# Reading an interface: a minibinder for a DUF3870 protein

The target is a bacterial protein containing a DUF3870 domain, and the sequence used here may cover only one domain of it. The site combines a surface of β-strands with neighboring loops and helices.

Target sequence: MKEIKTVYFISYAKLPNNTSAGALLDYIGLGLYIDYQSGMIEDVAITLLTDEAKLYLKDLMVGFNLHERPLDELVQRIEFHYHGMSQKAIIVVLKAVYERYCHWKKENPTI

The binder is a helical miniprotein of 72 residues that begins with no reliably predicted placement on the target.

Starting binder: SADEEFEAIKREYQRLARSGTATAEEFAAVRERLMALYESVSPSDFRLKNRLGRKAMTLLEQINKAIARANQ

The two are predicted to dock like this:
């Protein structure tokens, strides 16, 4: 039986005020399930309006290795492939999640 | 406790949802309360922050759908 080696980090950001969905769609949440030994993103959770956009973004991020590659490579992948109106908010919250993961790693160096 | 406050927020959402008369603004107020609770938990309390973050994601999606329906 394999030990569970994933941690979960989530952050939220407000959507830009230019969305036609209205002032009431105020928050996007992005969560990463991370294998903390390898640095692999194992799964992604997103609060978005459509299931198709969630699946597409998940496919872009799952399998990226946060220890072996700079986060900017994942940011550039999202910028190139995902042209939804929430793109910039997703990048902001991805960076926030990454910073929280890095903080946790520094506080837990032997894990 | 944060867990008790989360359950209170969830109950308020359920009350609004069951009323059949809640406005998008009323649901948005519950959403703000939920996000404020999440932000109030220290990032250094990793276990609580992560547990609350997961629970908040689920409720947030429910609230967002309720807001969308209230606006139709």
């Amino acid at each position: 039986m394999k030990e569970i080696k994933t941690v979960y980090f989530i952050s939220y950001a407000k959507l830009p005020n230019n969305t036609s969905a209205g002032a009431l769609l105020d928050y996007i949440g992005l969560g990463l399930y991370i294998d903390y030994q390898s640095g692999m993103i194992e799964d992604v959770a997103i609060t978005l309006l459509t299931d198709e956009a969630k699946l597409y973004l998940k496919d872009l991020m799952v399998g990226f290795n946060l220890h072996e590659r700079p986060l900017d490579e994942l940011v550039q992948r999202i910028e190139f492939h995902y042209h939804g109106m929430s793109q910039k908010a997703i990048i902001v919250v991805l960076k926030a999640v990454y910073e929280r993961y890095c903080h946790w790693k520094k506080e837990n160096p032997t894990i | 406790s944060a867990d008790e406050e989360f359950e209170a927020i969830k109950r308020e959402y359920q009350r609004l949802a069951r009323s059949g008369t809640a406005t998008a603004e009323e649901f948005a107020a519950v959403r703000e309360r939920l996000m404020a609770l999440y932000e109030s938990v220290s990032p250094s309390d990793f276990r609580l922050k992560n547990r609350l973050g997961r629970k908040a994601m689920t409720l947030l999606e429910q609230i967002n759908k309720a807001i969308a329906r209230a606006n139709q």

All structures and binding outcomes here come from calculation, and none has been measured. Each step mutates the template, meaning the best design so far, and is compared with it.

## Step 1: A24V

What does a branched valine do in place of alanine in the binder's helix 2?

Result: The ranking is about the same, and the template keeps A24. V24 makes no consistent contact with the target, so its extra nonpolar surface appears to go unused.

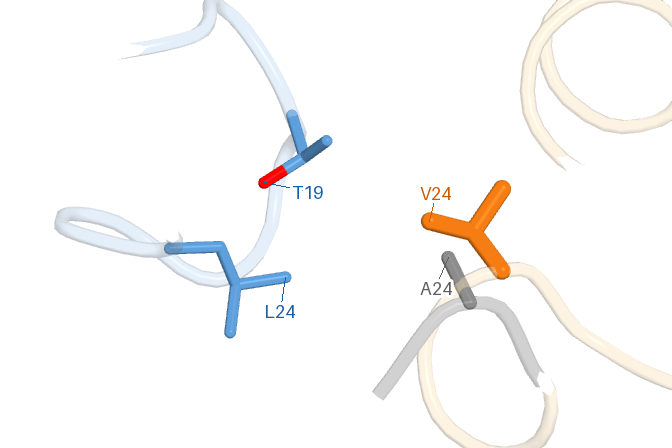
A24V is shown with target T19 and L24, with the old side chain in gray, the new one in orange and target residues in blue. Dashes in these pictures mark polar contacts in a single prediction; a bond that most other predictions lack is treated as absent in the text.

## Step 2: E61P

How does proline fare in place of a glutamate in the binder's helix 3?

Result: The variant ranks worse and is dropped. Neither design docks convincingly, so contacts cannot explain the difference. Proline lacks a backbone NH and tends to disrupt helices, which may contribute.

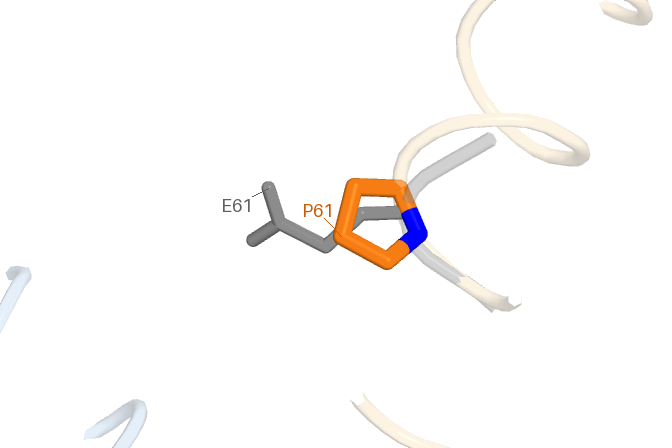
E61P is shown with the old binder laid onto the new pose, and no target residue is near enough to draw.

## Step 3: N64Q

What happens when an amide side chain in helix 3 grows by one carbon?

Result: Predicted affinity increases, and N64Q enters the template. The binder now has a credible placement, with Q64 hydrogen bonding to the backbone of target Y27. The longer reach may make that bond possible, though there is no reliable earlier pose for comparison.

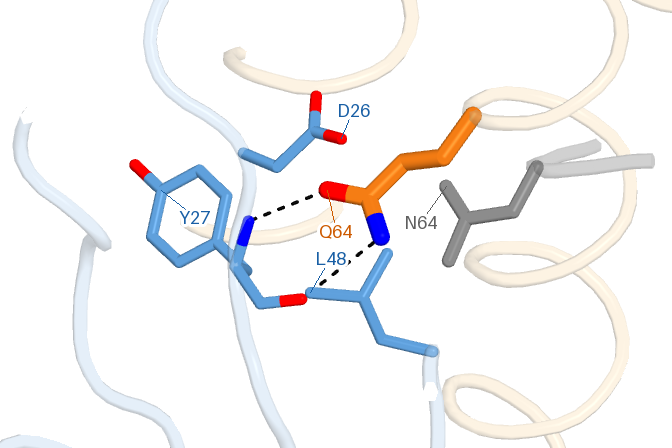
N64Q is shown with target D26, Y27 and L48.

## Step 4: F46Y

What is the effect of adding a hydroxyl to this helix 3 phenylalanine?

Result: The calculation has no clear preference, so F46 stays. Phenylalanine lies against target F9, H103, W104 and E107, whereas tyrosine retains only W104. Its hydroxyl finds no bonding partner, and the contacts do not explain why the reduced packing costs so little.

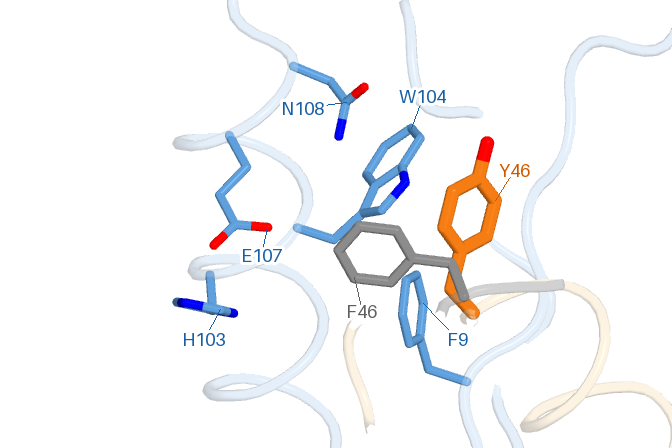
F46Y is shown with target F9, H103, W104, E107 and N108.

## Step 5: Y38W

How does tryptophan compare with tyrosine in helix 2?

Result: The predicted effect is strongly positive, and W38 joins the template. Y38 packed against target I10 and Y12 and hydrogen bonded to target R100 and the I10 backbone. W38 gives up those bonds and rests on target S11 and Y12.

Meanwhile, binder N50 gains packing against target F9 and takes over the bond to the I10 backbone. The broader ring may fit the strand better while leaving that backbone free for N50.

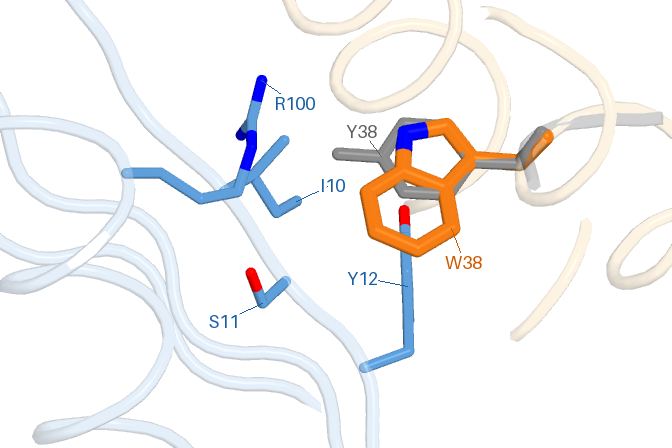
Y38W is shown with target I10, S11, Y12 and R100.

## Step 6: R31L

What follows when leucine replaces an arginine in helix 2?

Result: Predicted affinity decreases sharply, and R31 is retained. Arginine formed a salt bridge with target D26, hydrogen bonded to the target L25 backbone and leaned on target Y27. Leucine keeps only the Y27 packing. Binder M57 and Q64 also lose contact with target G29 and D26, respectively. This loop seems to need a polar partner.

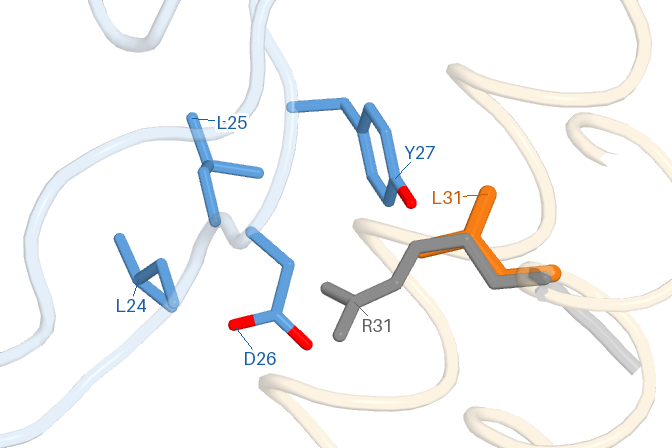
R31L is shown with target L24, L25, D26 and Y27.

## Step 7: G53I and R54F

What do two bulky hydrophobic residues do side by side in helix 3?

Result: The pair ranks far worse and is discarded. In the template, the backbone of binder G53 hydrogen bonds to target Y12, and binder R54 lies against target Y8. The variant has no dependable pose. Isoleucine may crowd a close approach that glycine allows, or phenylalanine may be a poor substitute for flexible arginine. This step cannot separate the two.

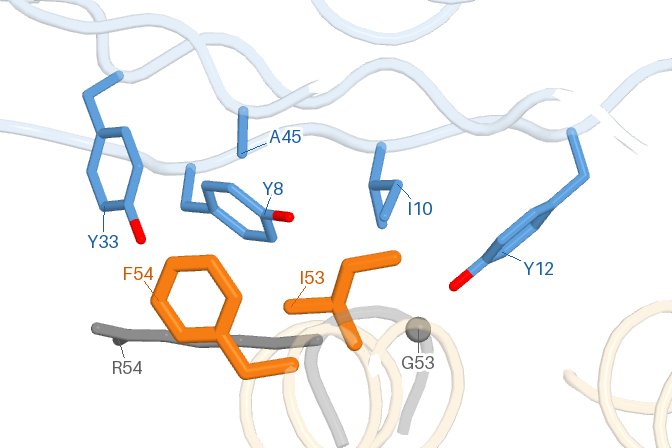
G53I and R54F are shown with target Y8, I10, Y12, Y33 and A45, with the variant laid onto the earlier design's pose.

## Step 8: K49Y

How does an aromatic ring fare in place of this helix 3 lysine?

Result: The calculation strongly disfavors it, so K49 remains. Lysine packed against target R100. Tyrosine keeps that contact, adds target F9 and hydrogen bonds to the target I10 backbone.

Its neighbors shift, however: binder W38 trades target S11 for I10, and binder F46 loses target H103 and E107. The ring may disturb the surrounding fit and compete with binder N50 for the same backbone. New contacts at the mutated residue do not guarantee a better interface.

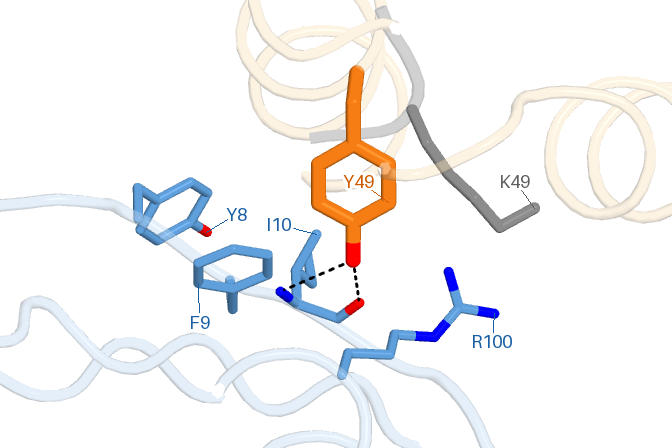
K49Y is shown with target Y8, F9, I10 and R100.

## Step 9: F46H

What does a smaller, polar ring do at binder position 46?

Result: This variant ranks better and becomes the template. F46 touched target H103, W104 and E107, while H46 sits against target F9 and W104. Histidine may suit this mixed aromatic and polar patch, with its compact size offering something tyrosine did not. The contact changes alone do not establish the reason.

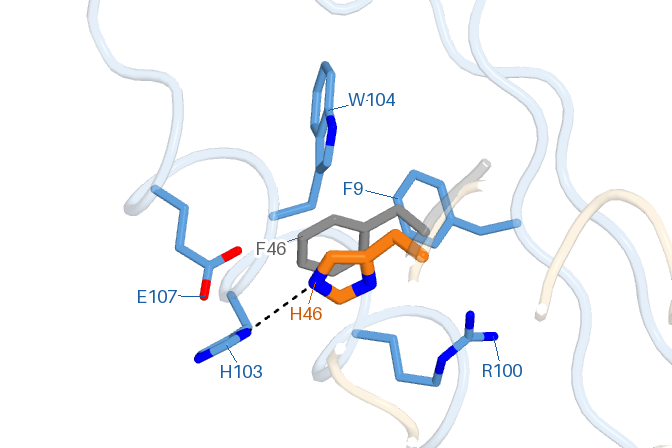
F46H is shown with target F9, R100, H103, W104 and E107.

## Step 10: E61R

What happens when the charge at binder position 61 is reversed?

Result: The predicted effect is strongly negative, and E61 stays. Glutamate formed a salt bridge with target K54, hydrogen bonded to the target L48 backbone and packed against target T47. Arginine loses all of this and puts a positive charge near that lysine, probably turning attraction into repulsion.

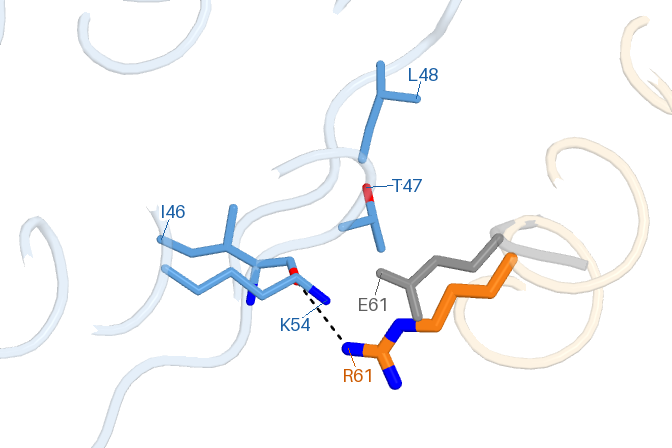
E61R is shown with target I46, T47, L48 and K54.

## Step 11: F27Y

How does tyrosine compare with phenylalanine at this position in the binder's helix 2?

Result: Predicted affinity is essentially unchanged, and the template keeps F27. Neither ring consistently touches the target, so the hydroxyl apparently has nothing there to bond with.

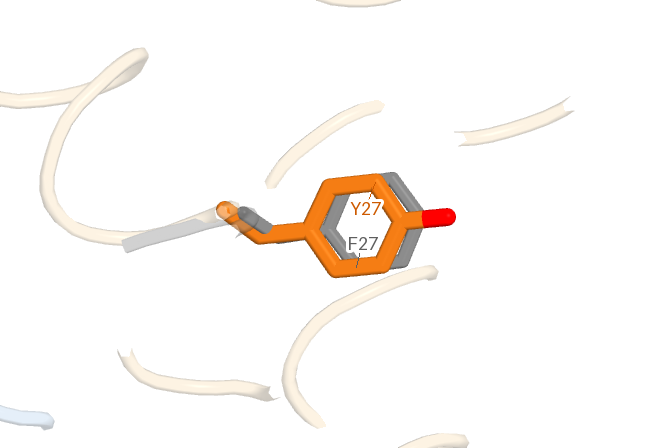
F27Y is shown, with no target residue close enough to draw.

## Step 12: A29R

What does a long, positive side chain do in place of this helix 2 alanine?

Result: The two designs rank about equally, so A29 remains. Even with its reach, arginine makes no lasting target contact, which suggests that this position lies outside the interface.

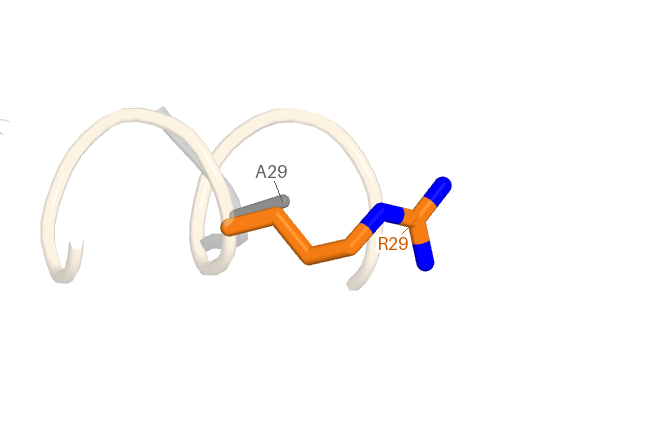
A29R is shown without target residues, as none lies nearby.

## Step 13: M57F

What changes when a flexible methionine in helix 3 becomes a rigid aromatic?

Result: The predicted effect is neutral, and M57 is kept. Both residues pack against target I10, A45 and T47, and both hydrogen bond through their backbone to target Y12. Phenylalanine exchanges a contact with target G29 for one with I46. This largely nonpolar patch seems to accept either shape.

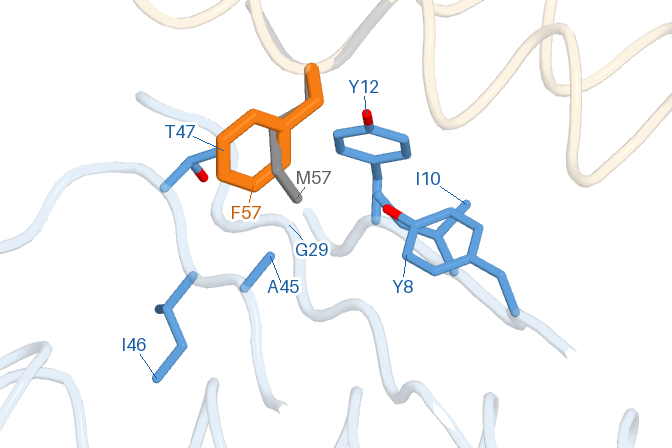
M57F is shown with target Y8, I10, Y12, G29, A45, I46 and T47.

## Step 14: A68S

How does a small hydroxyl fare near the end of helix 3?

Result: The ranking hardly moves, and A68 stays. Neither alanine nor serine engages the target steadily, so the added polarity probably has little to act on.

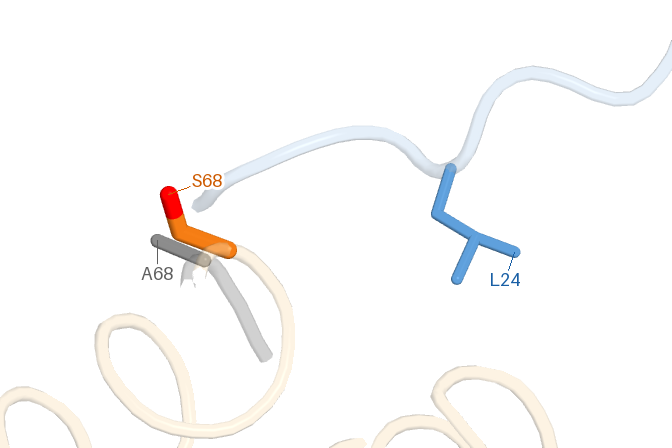
A68S is shown with target L24.

## Step 15: R31Q and L48E

What comes of placing glutamine in helix 2 together with glutamate in helix 3?

Result: The calculation favors the pair, and both mutations enter the template. R31 had a salt bridge with target D26 and packed against D26 and Y27. Q31 keeps the Y27 packing and hydrogen bonds to the backbone of target L24 and D26. Binder position 48 has no regular target contact before or after.

Elsewhere, binder A28 meets target L24, binder Q64 meets target L25, and binder E32 forms a salt bridge with target K14, while binder L60 leaves target Y27. Taken with R31L, this suggests that the loop needs hydrogen bonding more than positive charge. Still, neither mutation was tested alone, so neither can take the credit.

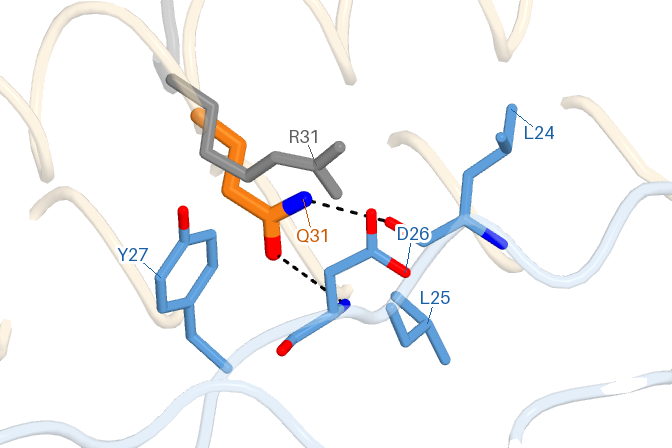
R31Q is shown with target L24, L25, D26 and Y27.

## Step 16: E61K

How does lysine behave at binder position 61?

Result: Predicted affinity decreases steeply, and E61 is retained. The salt bridge with target K54 and the packing against target T47 give way to two positive charges close together. Binder M57 gains target G29, but binder A28 loses target L24 and binder E32 loses its bridge to target K14. As with arginine, repulsion is the likely cause.

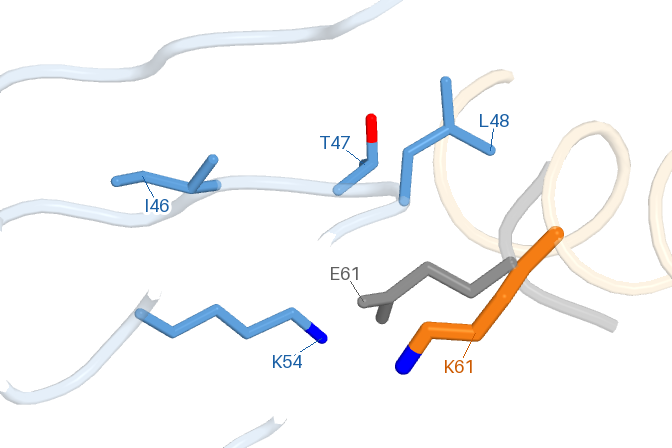
E61K is shown with target I46, T47, L48 and K54.

## Step 17: E32D

What happens when an acidic side chain in helix 2 is shortened by one carbon?

Result: The calculation rates the two about the same, so E32 stays. Glutamate forms a salt bridge with target K14 and both packs against and hydrogen bonds to target Y27. Aspartate loses these contacts and, like glutamate, sits near the negative charge of target D26. The contacts do not explain the unchanged ranking.

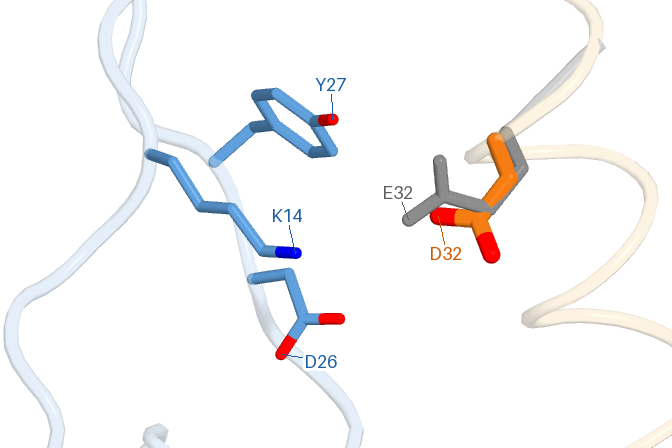
E32D is shown with target K14, D26 and Y27.

## The best design

The template from step 15 is the best overall, carrying R31Q, Y38W, F46H, L48E and N64Q. It ranks far better than the start, and its interface is predicted with confidence.

Final binder: SADEEFEAIKREYQRLARSGTATAEEFAAVQERLMALWESVSPSDHREKNRLGRKAMTLLEQIQKAIARANQ

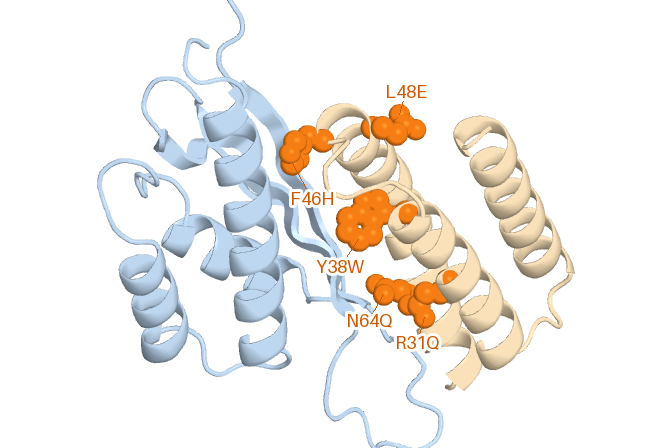
The final complex shows the target in pale blue and the binder in pale orange, with side chains that differ from the start as orange spheres.

## What this target wants from a binder

On the target's strands, the predictions favor a broad aromatic at binder position 38, against target S11 and Y12, with binder N50 bonding to the backbone of target Y8 and I10. Binder position 57 accepts methionine or phenylalanine over target I10, A45 and T47. Histidine is preferred at binder position 46, where the final model places it among target F9, R100, H103 and W104, hydrogen bonded to H103.

Around target L24 to Y27, the predictions favor long polar side chains that can reach the backbone: glutamine at binder position 64, and glutamine or arginine at 31. Binder position 61 is best left as glutamate, facing target K54.

The calculation disfavors a positive charge or proline at binder position 61, leucine at 31, tyrosine at 49, and the bulky G53I and R54F pair. The mutations tried at binder positions 24, 27, 29 and 68, which lack steady target contacts, make little predicted difference.